Q: A glycine in an exposed target loop lies at the heart of this site, offering a binder nothing but backbone. It belongs to an Mrr N-terminal domain-containing protein from Desulfovibrio.

The target sequence is: MKIPKFYDLMTPVLRVLENLGGTAPFEIIAEEIVESLEIPKEEACSLYKSCGAGATKIEHNVAYAAKYLCSYGVIEKVEPNVWTLTDKYEPGMVVTHENILDAAKERLMVRSKFGCGV

The starting nanobody is: QVQLQESGGGLVQAGGSLRLSCAKSGRGSDRLPTGWFRQAPGKEREFVAAIASFGGRTNYADSVKGRFTILRDKGMNTAYLQMNSLEPEDTAVYYCAAAYTYTSRLEDYAFWGQGTQVTVSS

The predicted pose of the binder on its target:
């Protein structure tokens, strides 16, 4: 079982946010993704022996997925670690790596007031 | 900073109706799920109802299902609690609250209003 890359996690992030009522802390989003994709705990902790001490590989990939979704404009931060769906989001929406690449080429990527990653 | 202000409490006879309002303000408040809680004298604060920040999902305590309705007006950034068929046991201070996710758990709510008294007389 391989840890999904960020571009495989963008739509899952949107689904988790929708299922959580539109807003959630990043930690909760990452936990729900691990559960919903049935990722074994061993693989979910693959980057570190202590999952509570630092970012795991799955958390890293989820953070990058969120960063690109934010740049795409479908999510935004309400606090540094809390994400919410924006008005650009539509129920059932799918966001692919190609969608990100197309938006970047056409200069349609948005700037967030809290930033999207750092 | 998120701020919440309740209004609409008062005295009502059993069987009557009352509508509470919760005006929300502050950065990001329109994105936060909203809940209503209540606290009767000598009792613990208890969950009444919650509404998600996206979509229309609602949740109610069993004791109020069918009588109370939580609503929101996105444009006014205001949540409401419509209370019908009120009983003396509904007498309490009612609080609106906001959380970083949709939940019925008291400990998950980060922001609280000051409360408004609802008194239901026999």
């Amino acid at each position: 079982m391989k840890i999904p890359k960020f571009y495989d996690l963008m739509t899952p992030v949107l689904r988790v946010l929708e299922n959580l009522g539109g807003t959630a802390p990043f930690e909760i989003i990452a936990e729900e993704i691990v559960e919903s994709l049935e990722i074994p705990k061993e693989e979910a902790c693959s980057l570190y022996k202590s999952c509570g001490a630092g970012a795991t590989k799955i958390e890293h990939n989820v953070a990058y997925a969120a960063k690109y979704l934010c740049s795409y404009g479908v999510i935004e931060k309400v606090e540094p670690n809390v994400w919410t769906l924006t008005d650009k989001y539509e129920p059932g929406m799918v966001v692919t790596h190609e969608n990100i690449l197309d938006a970047a080429k056409e200069r349609l990527m948005v700037r967030s007031k809290f930033g999207c990653g750092v | 900073q998120v701020q919440l202000q309740e209004s609409g409490g008062g005295l009502v006879q059993a069987g009557g109706s009352l509508r509470l309002s919760c005006a929300k303000s502050g950065r990001g408040s329109d994105r936060l799920p909203t809940g209503w809680f209540r606290q009767a004298p000598g009792k613990e604060r208890e969950f009444v109802a919650a509404i998600a920040s996206f979509g229309g999902r609602t949740n109610y305590a069993d004791s109020v299902k069918g009588r109370f309705t939580i609503l929101r007006d996105k444009g006014m950034n205001t949540a409401y609690l419509q209370m019908n068929s009120l009983e003396p046991e509904d007498t309490a201070v009612y609080y609106c609250a906001a959380a970083y996710t949709y939940t019925s758990r008291l400990e998950d709510y980060a922001f609280w209003g000051q409360g408004t008294q609802v008194t239901v007389s026999s």

How are variants compared?

A: Each is set against the parent, the best design so far. Structures and binding changes alike come from a model's predictions, not from measurement. Numbering is sequential along each chain, and mutations are always in the nanobody.

Q: What does G55L do? Gly55, in CDR2, has no lasting target contact.

A: It is predicted to weaken binding greatly, and the model cannot place the nanobody reliably. Glycine may permit a turn that this loop, as it stands, needs.

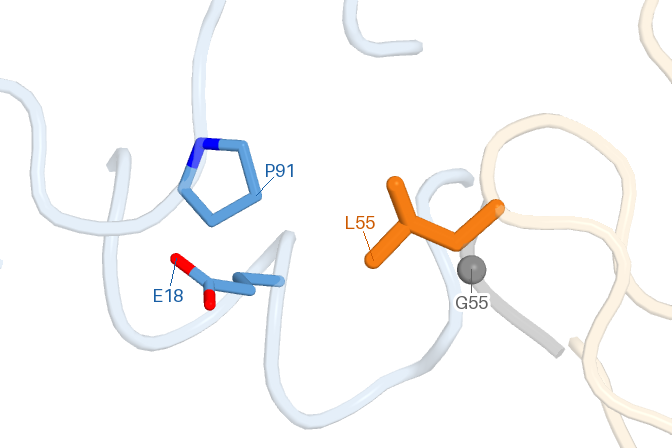
G55L is shown near target Glu18 and Pro91, with old side chains in gray, new ones in orange and target residues in blue. Here and below, any dashes link polar atoms that lie close in one sampled model; the description keeps to bonds found in a majority of the models.

Q: And F54P? Phe54 lies against target Glu18, Leu85, Tyr89 and Pro91, and hydrogen-bonds backbone to backbone with Gly21, that exposed glycine.

A: This is a far poorer predicted binder, with no dependable placement. Removing the ring probably leaves that largely nonpolar patch uncovered.

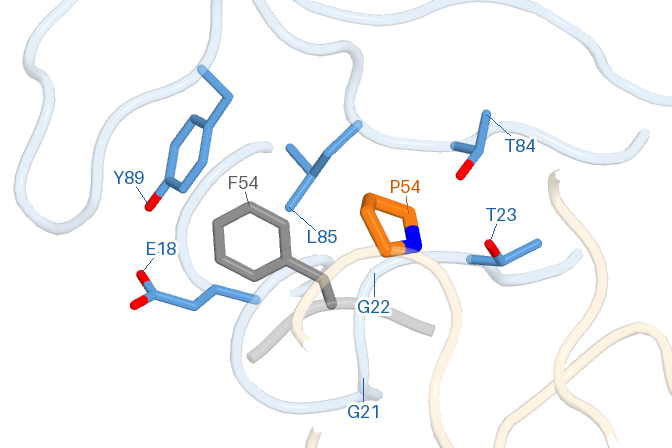
F54P is shown with target Glu18, Gly21, Leu85 and Tyr89.

Q: What about A52Q, where alanine rests on target Gly21?

A: It comes out far behind in the prediction. Its position on the target is uncertain; glutamine may be too large for so close an approach.

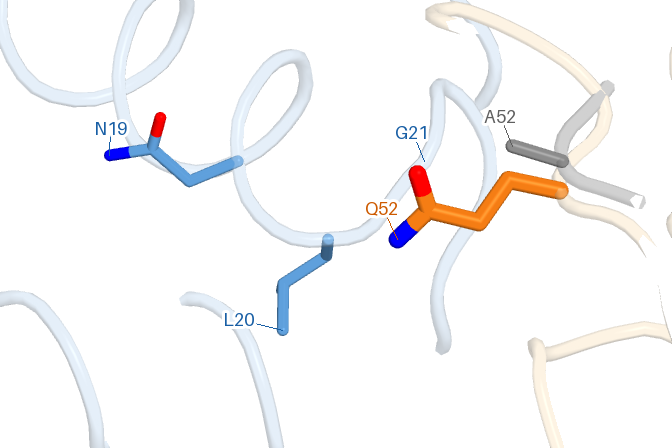
A52Q is shown with target Asn19, Leu20 and Gly21.

Q: Suppose P33Q and F54G come together? Pro33, in CDR1, grazes target Thr23, and Phe54 covers the Leu85 patch.

A: The pair is predicted to weaken binding sharply, leaving no convincing complex. Losing the ring is a plausible cause, but either mutation could contribute.

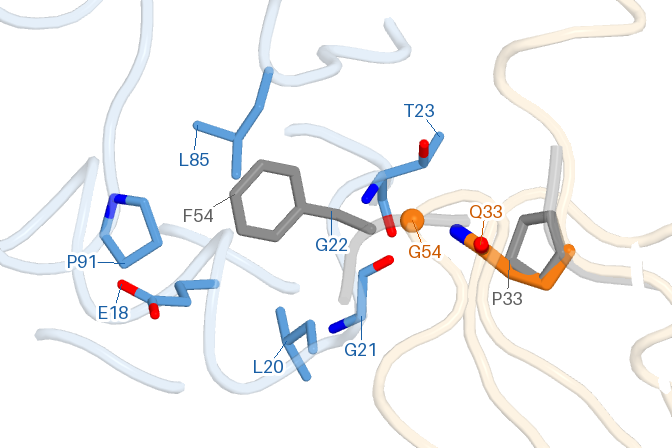
P33Q and F54G are overlaid on the parent's pose near target Gly21, Thr23 and Leu85.

Q: R57E reverses a CDR2 charge. Arg57 hydrogen-bonds to the backbone of target Glu18 and Asn19. What follows?

A: The variant is a poorer predicted binder, and its placement is unsure. Glutamate may be repelled by Glu18 and the backbone oxygens there.

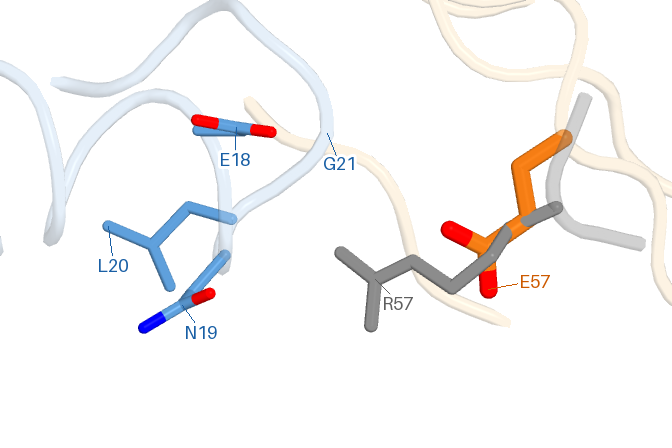
R57E is shown with target Glu18 and Asn19.

Q: How does F54L fare, with leucine replacing the ring on the Leu85 patch?

A: It falls far behind in the prediction, without a trustworthy pose. From this position, leucine perhaps cannot reach enough of the patch.

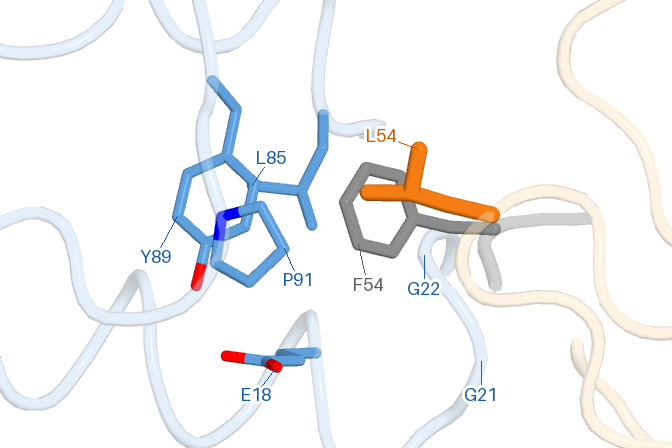
F54L is shown with target Glu18, Leu85, Tyr89 and Pro91.

Q: And R31Y with S53L? Arg31 forms salt bridges with target Glu76 and Asp87, lies on Val78 and Thr84, and bonds to Thr23 through its backbone. Ser53 hydrogen-bonds to target Gly21 and Thr23.

A: Together they make a much poorer predicted binder that the model cannot seat confidently. A charge and a small polar side chain go at once, so their effects cannot be separated.

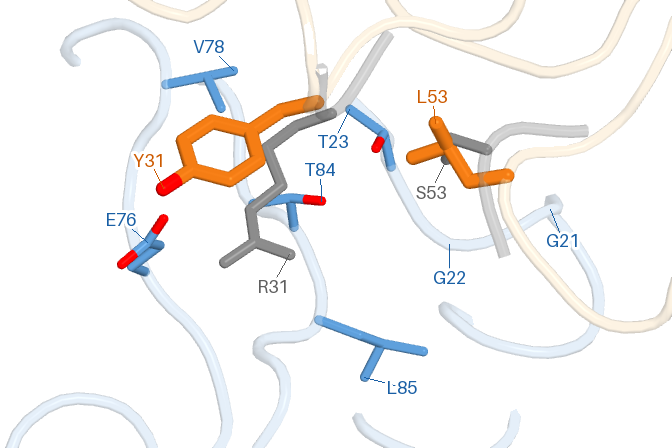
R31Y and S53L are overlaid on the parent's pose near target Gly21, Thr23, Glu76 and Thr84.

Q: What of F54W, a different ring for the Leu85 patch?

A: It comes out ahead in the prediction and becomes the parent. Trp54 keeps phenylalanine's partners and the Gly21 bond, so the gain may reflect fuller coverage of the same surface.

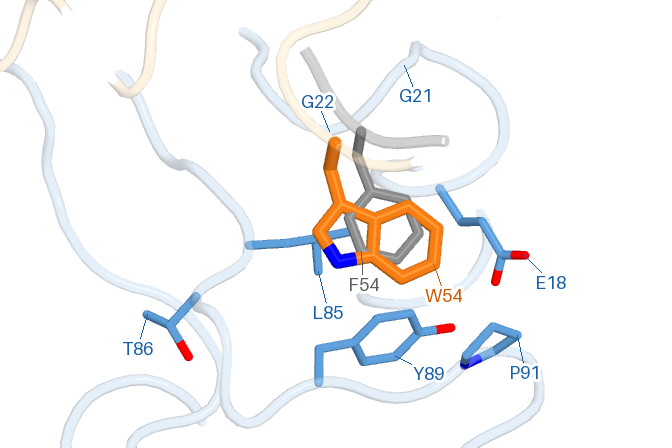
F54W is shown with target Glu18, Leu85, Tyr89 and Pro91.

Q: What happens with S53E and R57N? Ser53 bonds to target Gly21 and Thr23, and Arg57 to the Glu18 and Asn19 backbone.

A: They are predicted to weaken binding. Glu53 only brushes Gly21, and Asn57 finds no consistent partner. The lost hydrogen bonds may explain it, though neither mutation is isolated.

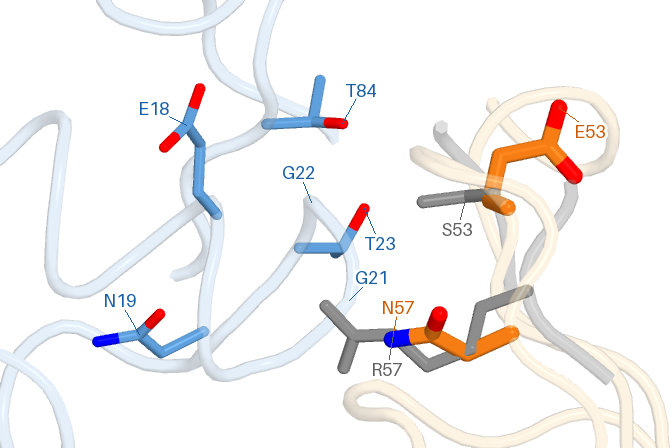
S53E and R57N are shown with target Glu18, Asn19, Gly21 and Thr23.

Q: And G55L beside Trp54, where the glycine still makes no stable contact?

A: The variant lands far behind in the prediction, with its placement unresolved. Leucine may strain the turn or compete for room with the neighbouring ring.

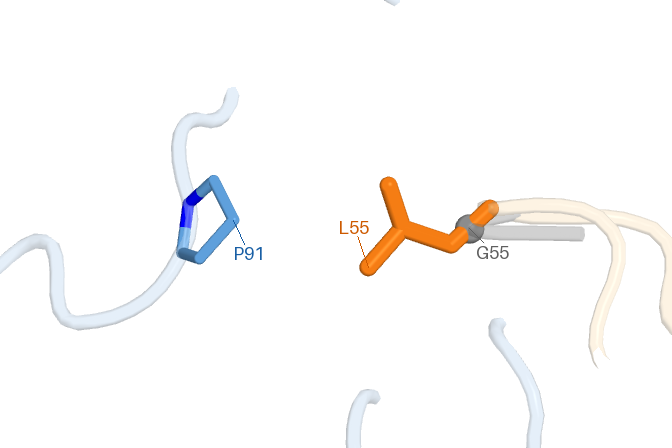
G55L is shown near target Pro91.

Q: What does P33I do, given that proline only skims target Thr23?

A: It gives a far poorer predicted binder and no reliable complex. So light a contact hardly explains that; proline may help shape CDR1.

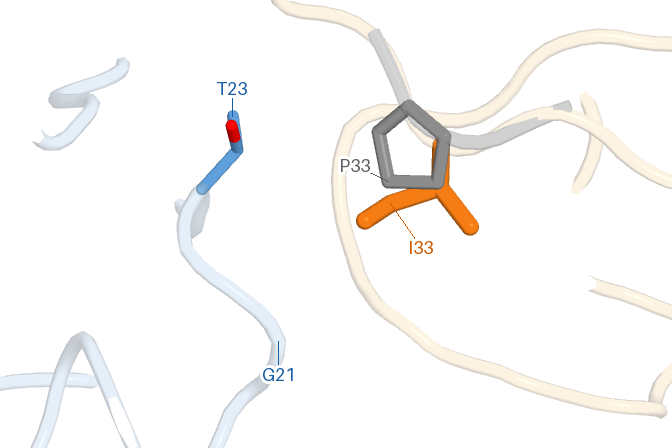
P33I is shown with target Gly21 and Thr23.

Q: How about R57I, which replaces the arginine bonded to the backbone of target Glu18 and Asn19?

A: It comes out about level in the prediction, so the parent stays. Ile57 just grazes Glu18 and Gly21. The hydrogen bonds seem dispensable, suggesting that glutamate's problem was its charge.

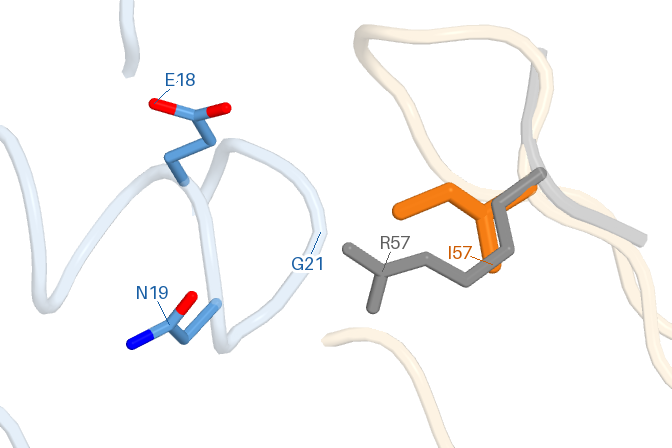
R57I is shown with target Glu18, Asn19 and Gly21.

Q: And R27V with R31S in CDR1? Arg27 leans on target Lys113 and Phe114, while Arg31 pairs with Glu76 and Asp87.

A: This variant is a poorer predicted binder. Val27 retains only Phe114. Ser31 keeps Thr84 and the backbone bond to Thr23, but loses Val78 and both salt bridges. Those bridges are a likely cost, though R27V may share responsibility.

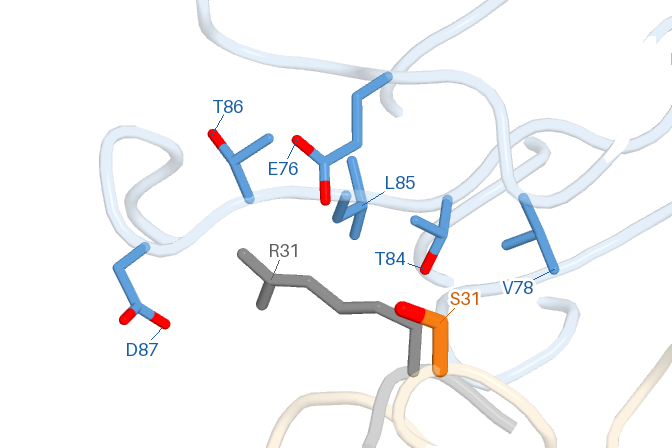
R31S is shown with target Glu76, Val78, Thr84 and Asp87.

Q: What about T101L in CDR3? Thr101 hydrogen-bonds to the backbone of target Thr23 and touches Ala24.

A: It is predicted to strengthen binding, and joins Trp54 in the parent. Leu101 nestles against target Leu20 and Ala24, where nonpolar contact apparently outweighs the lost hydrogen bond.

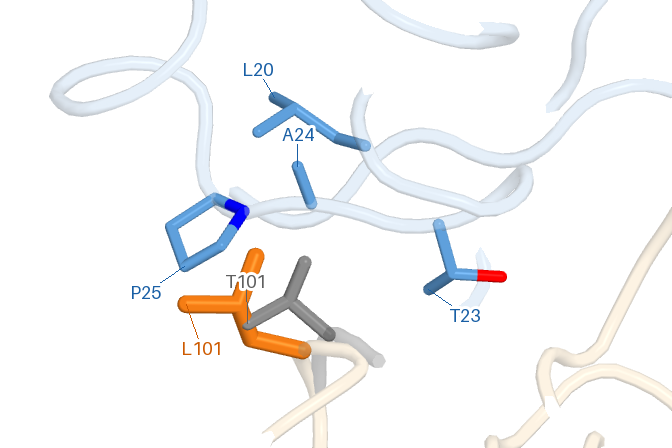
T101L is shown with target Leu20, Thr23, Ala24 and Pro25.

Q: How do S53G and W54F fare together? Ser53 bonds to target Gly21 and Thr23, and Trp54 covers the Leu85 patch.

A: They come out behind in the prediction. Phe54 keeps the same partners, but Gly53 scarcely meets Gly21. The nanobody's Pro33 also leaves target Thr23, and its Lys74 loses a salt bridge to target Asp87. Both the smaller ring and the missing serine bonds could matter.

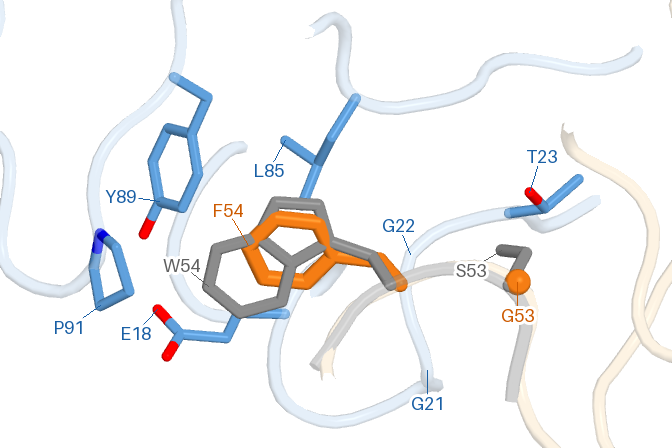
S53G and W54F are shown with target Gly21, Thr23, Leu85 and Tyr89.

Q: And W54P with G55L? Trp54 holds the Leu85 patch and the backbone bond to target Gly21, while Gly55 has no regular partner.

A: The combination is a better predicted binder and becomes the parent. Pro54 sits on target Gly22. Leu55 takes over the Gly21 bond and contacts Glu18, Gly21, Gly22 and Leu85. The nanobody's Ser53 trades its earlier bonds for a backbone bond to target Thr23, and its Tyr100 gains contact with target Pro25.

Proline at 54 and leucine at 55 each fare badly alone in earlier parents. Together they appear to reshape the turn, handing the ring's job to the next residue.

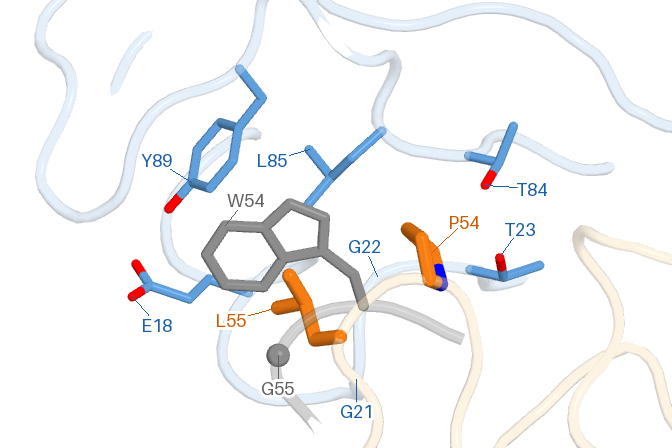
W54P and G55L are shown with target Glu18, Gly21, Gly22 and Leu85.

Q: Which design is best overall?

A: That one, which differs from the start by F54P, G55L and T101L. It is a far better predicted binder, with a confidently modelled interface.

Its sequence is: QVQLQESGGGLVQAGGSLRLSCAKSGRGSDRLPTGWFRQAPGKEREFVAAIASPLGRTNYADSVKGRFTILRDKGMNTAYLQMNSLEPEDTAVYYCAAAYLYTSRLEDYAFWGQGTQVTVSS

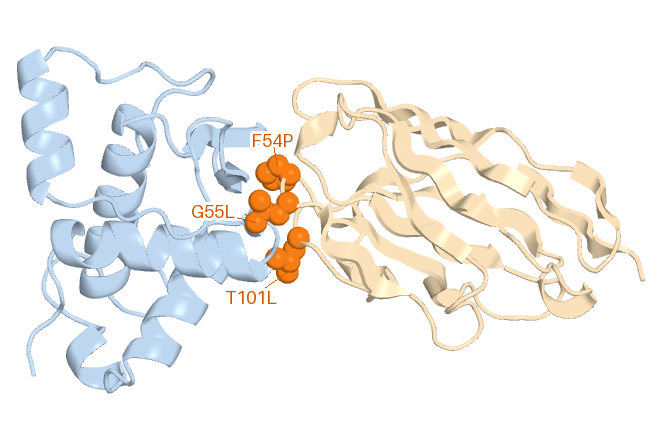
The final complex is shown with the target in pale blue, the binder in pale orange and side chains that differ from the start as orange spheres.

Q: What does this target want from a binder?

A: The predictions favor a CDR2 that bonds to the backbone of target Gly21 and puts a nonpolar group beside Leu85. That can be an aromatic residue at nanobody position 54 followed by glycine or, better here, Pro54 paired with Leu55. In CDR3, they favor Leu101 against target Leu20, Ala24 and Pro25, while Tyr100, never mutated, covers Pro25, Glu79 and Val82.

They also support keeping the nanobody's small Ala52 and its Pro33. Ser53 and Arg31, the latter paired with target Asp87, look worth retaining, though both change only alongside other mutations. Position 57 accepts arginine or isoleucine. The predictions argue against a negative charge there, bulk at 52, and removing the ring at 54 with nothing to take its place.